Client: The target is the HRDC domain of the Caenorhabditis elegans ATP-dependent helicase wrn-1: PEKIDQLRSRLDDIRVGIANMHEVAPFQIVSNTVLDCFANLRPTSASNLEMIDGMSAQQKSRYGKRFVDCVVQFSKETGIA

The starting nanobody, with each chain numbered sequentially, is: QLQLQESGPGLVKPSETLSLTCTVSGGSIKNDGYLWGWIRQPPGKGLEWIGDIFFYKDTLYNPSLENRVTISVDTSKNQFSLKLSSVTAADTAVYYCARRPLRGPNLLDVDVRGQGTLVTVSS

In silico complex, binder last:
Amino acid sequence: PEKIDQLRSRLDDIRVGIANMHEVAPFQIVSNTVLDCFANLRPTSASNLEMIDGMSAQQKSRYGKRFVDCVVQFSKETGIA
Amino acid sequence: QLQLQESGPGLVKPSETLSLTCTVSGGSIKNDGYLWGWIRQPPGKGLEWIGDIFFYKDTLYNPSLENRVTISVDTSKNQFSLKLSSVTAADTAVYYCARRPLRGPNLLDVDVRGQGTLVTVSS
């Protein structure tokens, strides 16, 4: 649970970074619900993105890999499955 | 006090790779809420954001440069680096490493910046 909260915070920070680069609000990248799903379901590949409800095909194509990579890297650092 | 210092060659030949290292002292690079980045100022021009890296290695790159730029971080050495490939005379600039607050107003609004190092691309 503490590691899930830590992952969720890192996902949010990455969303903020992407949003700043594109000069848009963070929710325009992906919704909070989508980030909650990433933290809880922890998809490790692009093929697993269909398990994330609330992402459009365009969002999956543009941002999906970024969030998947975050999950993968976090899992390697902390041992969380 | 946190300090940043650029190091690397000041002269690079066209088509080669510009390589700089930033050494962080007086604080840790492993710091949530900040990104570690590079900005540059070509002679007579304004500042240009190159890119940022989180201490956990996720990166953000200026789209105009992203095909040529790599930013890396080594938390054990408290350092981060810039590689810019296939340089031309247009890449001549003063290069600064910087710490940027994630939730700051824009990509150039840094809270700690190095002194800068001039890199000249010349044959």
């Amino acid at each position: 649970p503490e590691k899930i909260d830590q992952l969720r915070s890192r996902l949010d920070d990455i969303r903020v970074g992407i949003a700043n680069m594109h000069e848009v609000a963070p929710f325009q990248i992906v919704s909070n619900t989508v980030l909650d799903c990433f933290a809880n379901l922890r998809p490790t590949s692009a093929s697993n993105l269909e398990m994330i409800d609330g992402m459009s095909a365009q969002q999956k194509s543009r941002y999906g890999k970024r969030f998947v990579d975050c999950v993968v890297q976090f899992s390697k650092e902390t041992g969380i499955a | 006090q946190l300090q940043l210092q650029e190091s690397g060659p000041g002269l690079v030949k066209p088509s080669e790779t510009l390589s700089l290292t930033c050494t962080v002292s007086g604080g840790s690079i492993k710091n949530d809420g900040y990104l570690w980045g590079w900005i540059r100022q070509p002679p007579g021009k304004g500042l240009e954001w190159i890119g940022d890296i989180f201490f956990y290695k996720d990166t953000l790159y200026n789209p105009s440069l992203e095909n040529r730029v790599t930013i890396s971080v080594d938390t054990s050495k408290n350092q981060f680096s810039l590689k810019l490939s296939s340089v031309t005379a247009a890449d001549t600039a003063v290069y600064y490493c910087a710490r940027r607050p994630l939730r700051g107003p824009n990509l150039l609004d840094v809270d700690v910046r190095g002194q800068g190092t001039l890199v000249t691309v010349s044959s």

Consultant: All structures and outcomes here are computed predictions, untested by experiment.

Client: What does the binder change Tyr56Phe do?

Consultant: Predicted affinity increases, and this mutant becomes the reference. Either ring at this CDR2 position lies against target Arg10 and Ile14, so the contacts don't explain the gain. Shedding the hydroxyl may suit a partly nonpolar patch.

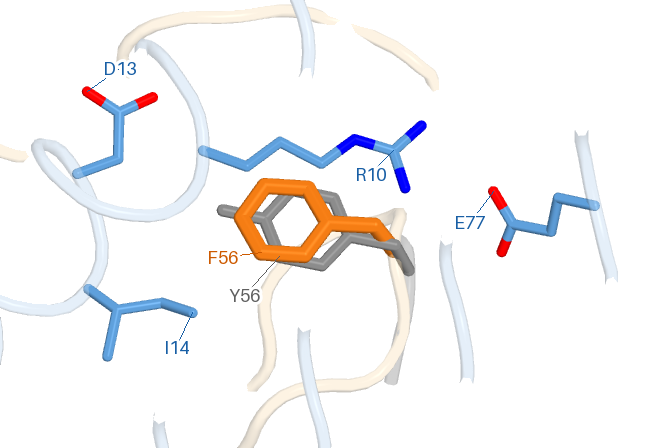
Tyr56Phe beside target Arg10, Asp13, Ile14 and Glu77, with the old side chain gray, the new one orange and target residues blue. Only one of the repeated predictions is pictured each time, with dashes for its possible hydrogen bonds; the description keeps to bonds found in a majority of the models.

Client: And Asp58Phe + Thr59Glu + Leu102Tyr + Arg103His?

Consultant: Predicted binding is reduced, so the reference stays. In CDR2, Phe58 touches target Ile14 and Arg66 but cannot keep aspartate's salt bridge to Arg66. In CDR3, Tyr102 hydrogen-bonds to target Asp13 while losing leucine's contacts with Val16 and Asn20. No single change can be blamed.

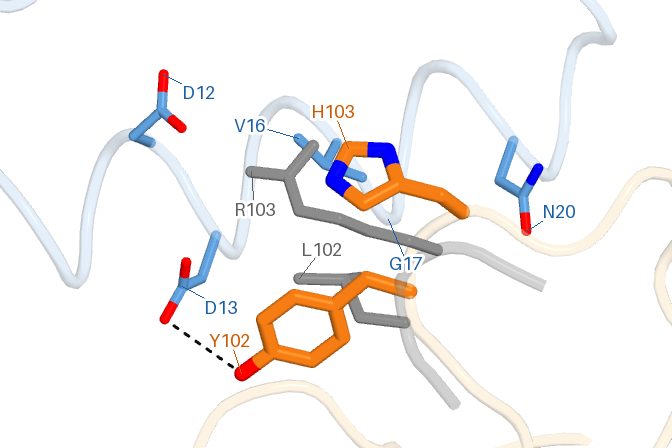
Leu102Tyr + Arg103His near target Asp12, Asp13, Val16 and Asn20.

Client: What about Phe56Trp + Leu102Phe?

Consultant: By the model, this mutant is far less likely to bind, and it is dropped. Phe56 and Leu102 normally cover a helical stretch of the target from Arg10 to Asn20. With both enlarged, the binder has no reliable placement, so crowding is only a guess.

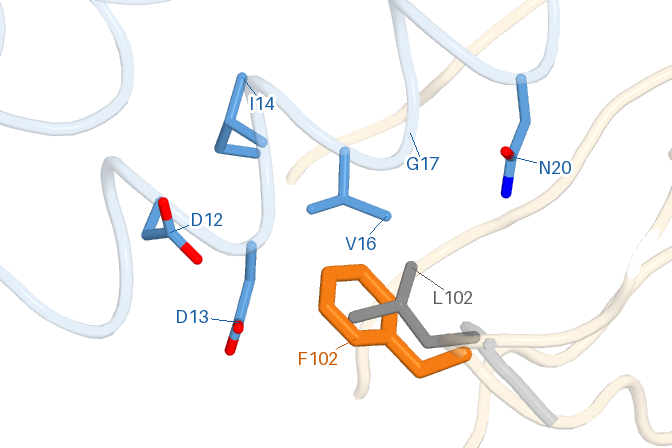
Leu102Phe near target Asp13, Val16, Gly17 and Asn20.

Client: How does Phe56Glu + Thr59Trp fare?

Consultant: Predicted affinity decreases sharply, and the reference holds. In the reference, Phe56 meets target Arg10 and Ile14, and Thr59 makes a backbone hydrogen bond to target Arg66. The mutant's pose is too uncertain to read. A charge beside Ile14 could be costly, as could the bulky tryptophan.

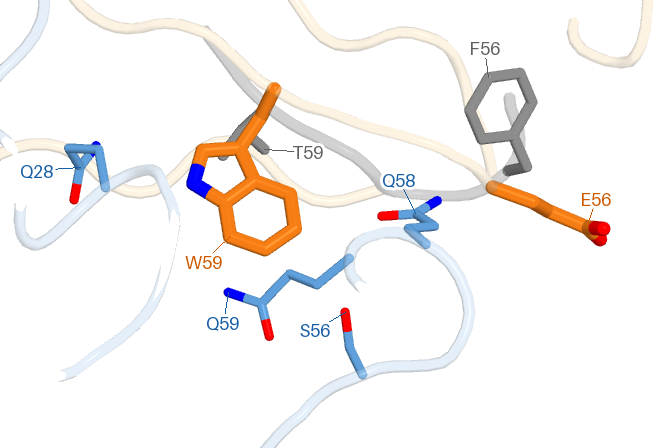
Phe56Glu + Thr59Trp, with the old binder overlaid on the new pose, near target Gln28, Ser56, Gln58 and Gln59.

Client: And Asp58Leu + Leu107Val?

Consultant: Predicted binding is essentially unchanged, so neither is kept. Leu58 trades the salt bridge for contact with target Asp69, Cys70 and Gln73, and binder Thr59 loses its backbone bond. In CDR3, Val107 still touches target Met21 and adds Asn20. Gains and losses may cancel.

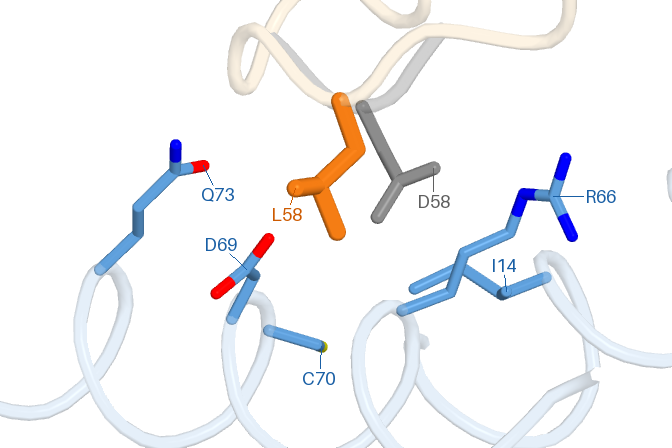
Asp58Leu among target Ile14, Arg66, Asp69, Cys70 and Gln73.

Client: What happens with Asp58Val + Leu102Lys?

Consultant: Predicted binding is improved, making this the reference. Val58 gives up the salt bridge and nestles among target Ile14, Arg66, Asp69 and Cys70, while binder Phe56 and Lys57 now reach target Cys70 and Gln73, respectively. Lys102 forms a salt bridge with target Asp13 but leaves Val16 and Asn20. Snugger nonpolar packing or the new charge pair could be responsible.

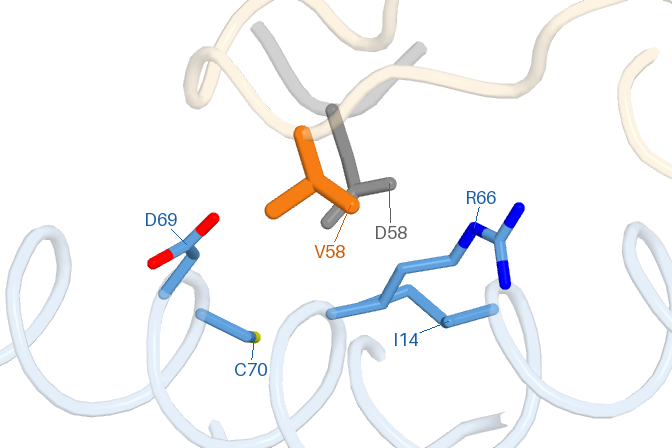
Asp58Val among target Ile14, Arg66, Asp69 and Cys70.

Client: And Phe56Asp + Lys57Thr + Thr59Tyr + Lys102His?

Consultant: There is a large decrease in predicted affinity, so the reference stands. No trustworthy pose emerges. The changes remove both the ring against target Ile14 and the lysine paired with target Asp13. An acid at binder position 56 is again a suspect, though again not isolated.

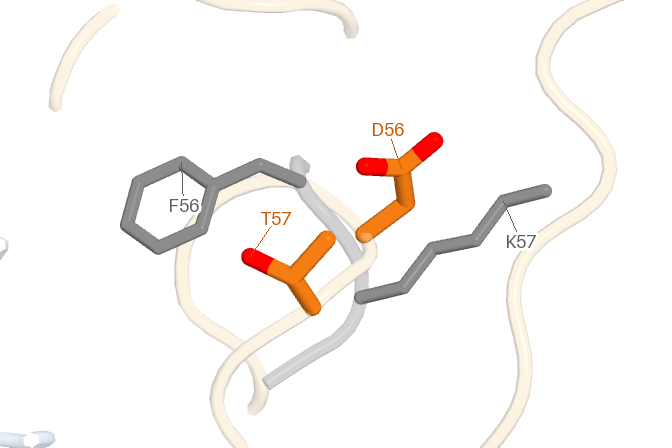
Phe56Asp + Lys57Thr, with the old binder overlaid on the new pose and no target residue close enough to draw.

Client: What about Phe55Tyr + Lys57Gly + Val58Ile + Gly104Ser?

Consultant: The model finds it about as likely to bind, and the reference stays. Tyr55 gains a hydrogen bond to target Arg10, while Gly57 loses touch with target Gln73. Ile58 retains target Ile14, Asp69 and Cys70, suggesting that this patch accepts another branched, nonpolar side chain.

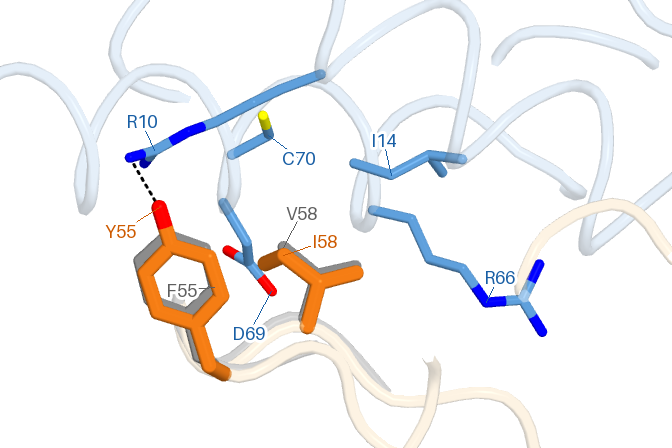
Val58Ile + Phe55Tyr with target Arg10, Ile14, Arg66, Asp69 and Cys70.

Client: And Arg103Tyr alone?

Consultant: Predicted affinity holds level, and the change is not adopted. Arg103 forms salt bridges with target Asp12 and Asp13, whereas tyrosine only grazes the surface. Those bridges apparently add little, perhaps because water competes for the charges.

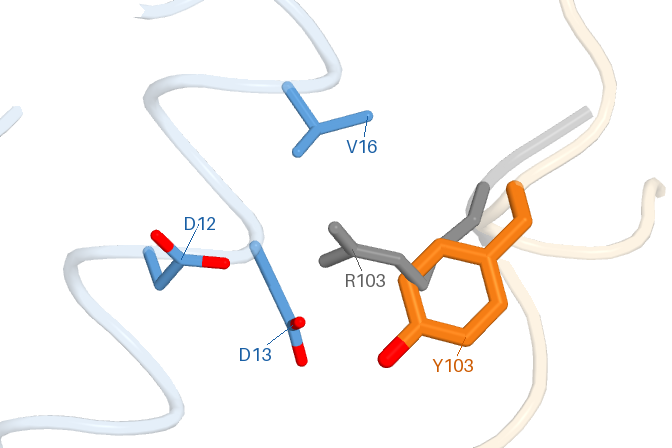
Arg103Tyr near target Asp12, Asp13 and Val16.

Client: What does Arg103Trp do?

Consultant: It too leaves predicted binding about the same, so arginine stays. Tryptophan gives up the same bridges and merely brushes target Asn20, supporting the idea that this position is tolerant.

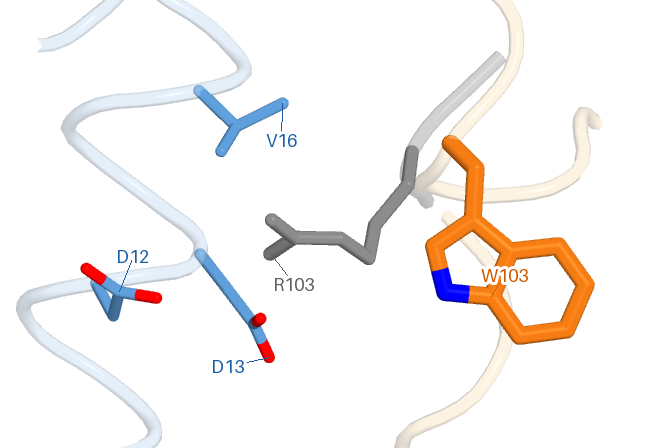
Arg103Trp near target Asp12, Asp13 and Val16.

Client: How about Lys30Thr + Val58Ile + Thr59Ala + Pro101Asp?

Consultant: Predicted affinity hardly moves, and none is carried forward. Binder positions 30 and 101 make no lasting target contact before or after. Ala59 loses the backbone bond to target Arg66, which instead meets binder Leu60 and pairs with binder Glu66, possibly compensating.

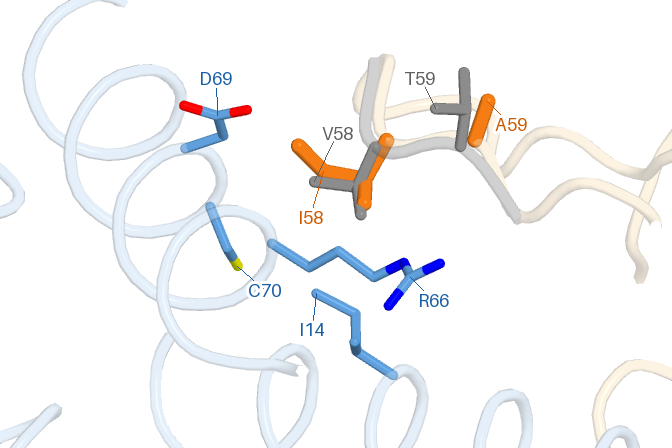
Val58Ile + Thr59Ala beside target Ile14, Arg66, Asp69 and Cys70.

Client: And Phe56Trp by itself?

Consultant: Predicted binding is effectively unchanged, so phenylalanine remains. Tryptophan still rests against target Arg10 and Ile14, though not Cys70. The earlier drop with Phe56Trp + Leu102Phe may therefore reflect Phe102, the combination or the different reference.

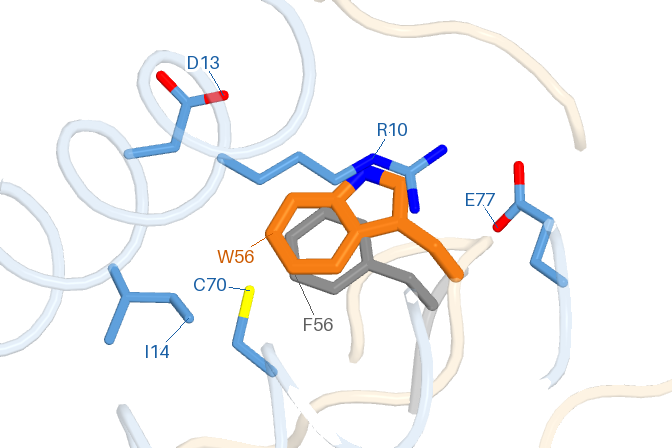
Phe56Trp near target Arg10, Asp13, Ile14 and Cys70.

Client: What comes of Thr59Ala + Lys102Leu + Gly104Glu + Pro105Arg?

Consultant: Predicted affinity increases slightly, and this becomes the reference. Restored Leu102 regains target Val16 and its backbone bond to Asn20, and Arg105 settles against that same asparagine. The binder loses backbone bonds at 59 and 104 and salt bridges at 102 and 103. Packing may outweigh these losses, but no one change can take the credit.

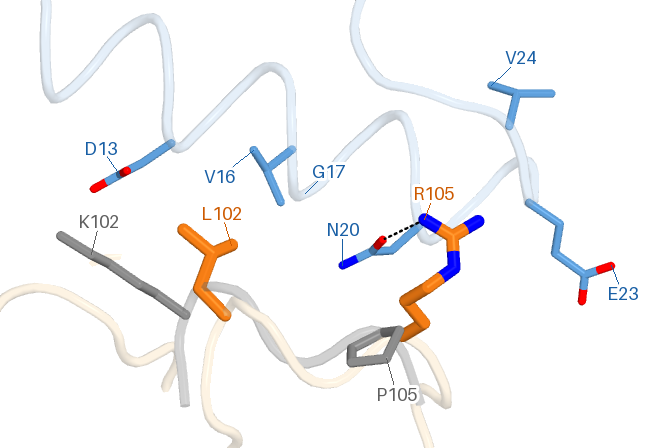
Lys102Leu + Pro105Arg near target Asp13, Val16, Asn20, Glu23 and Val24.

Client: And Ala59Asp?

Consultant: Expected binding stays about level, so alanine is kept. Asp59 recovers the backbone bond to target Arg66, while binder Leu107 loses target Met21. A backbone bond needs no particular side chain, and this one seems dispensable.

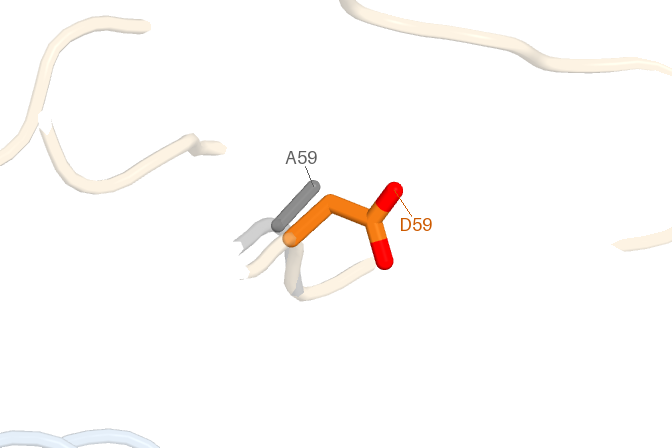
Ala59Asp, with no target residue close enough to draw.

Client: Which design is best overall?

Consultant: The one carrying Tyr56Phe + Asp58Val + Thr59Ala + Gly104Glu + Pro105Arg. Its predicted binding is greatly improved over the start, and its interface is confidently modelled: QLQLQESGPGLVKPSETLSLTCTVSGGSIKNDGYLWGWIRQPPGKGLEWIGDIFFFKVALYNPSLENRVTISVDTSKNQFSLKLSSVTAADTAVYYCARRPLRERNLLDVDVRGQGTLVTVSS

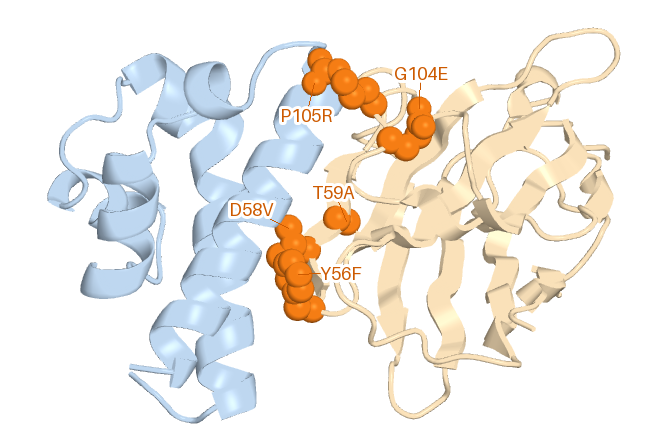
The final complex, with the target pale blue, the binder pale orange and side chains that differ from the start as orange spheres.

Client: So what does this target want from a binder?

Consultant: The predictions favor mostly nonpolar coverage of its helices. Binder Phe54 and Phe56 gather around target Ile14; at 56, phenylalanine outranks tyrosine and tryptophan is tolerated. A branched, nonpolar residue such as valine or isoleucine appears to suit binder position 58, facing target Ile14, Asp69 and Cys70. Binder Trp49, Leu60 and Leu107 cover target Met21, and binder position 102 accepts leucine or lysine beside target Asp13.

Binder positions 59 and 103 allow some variety, and their polar bonds seem optional. The predictions argue against acids at 56 and aromatic residues at 59 or 102, with the caution that each appears only alongside other changes.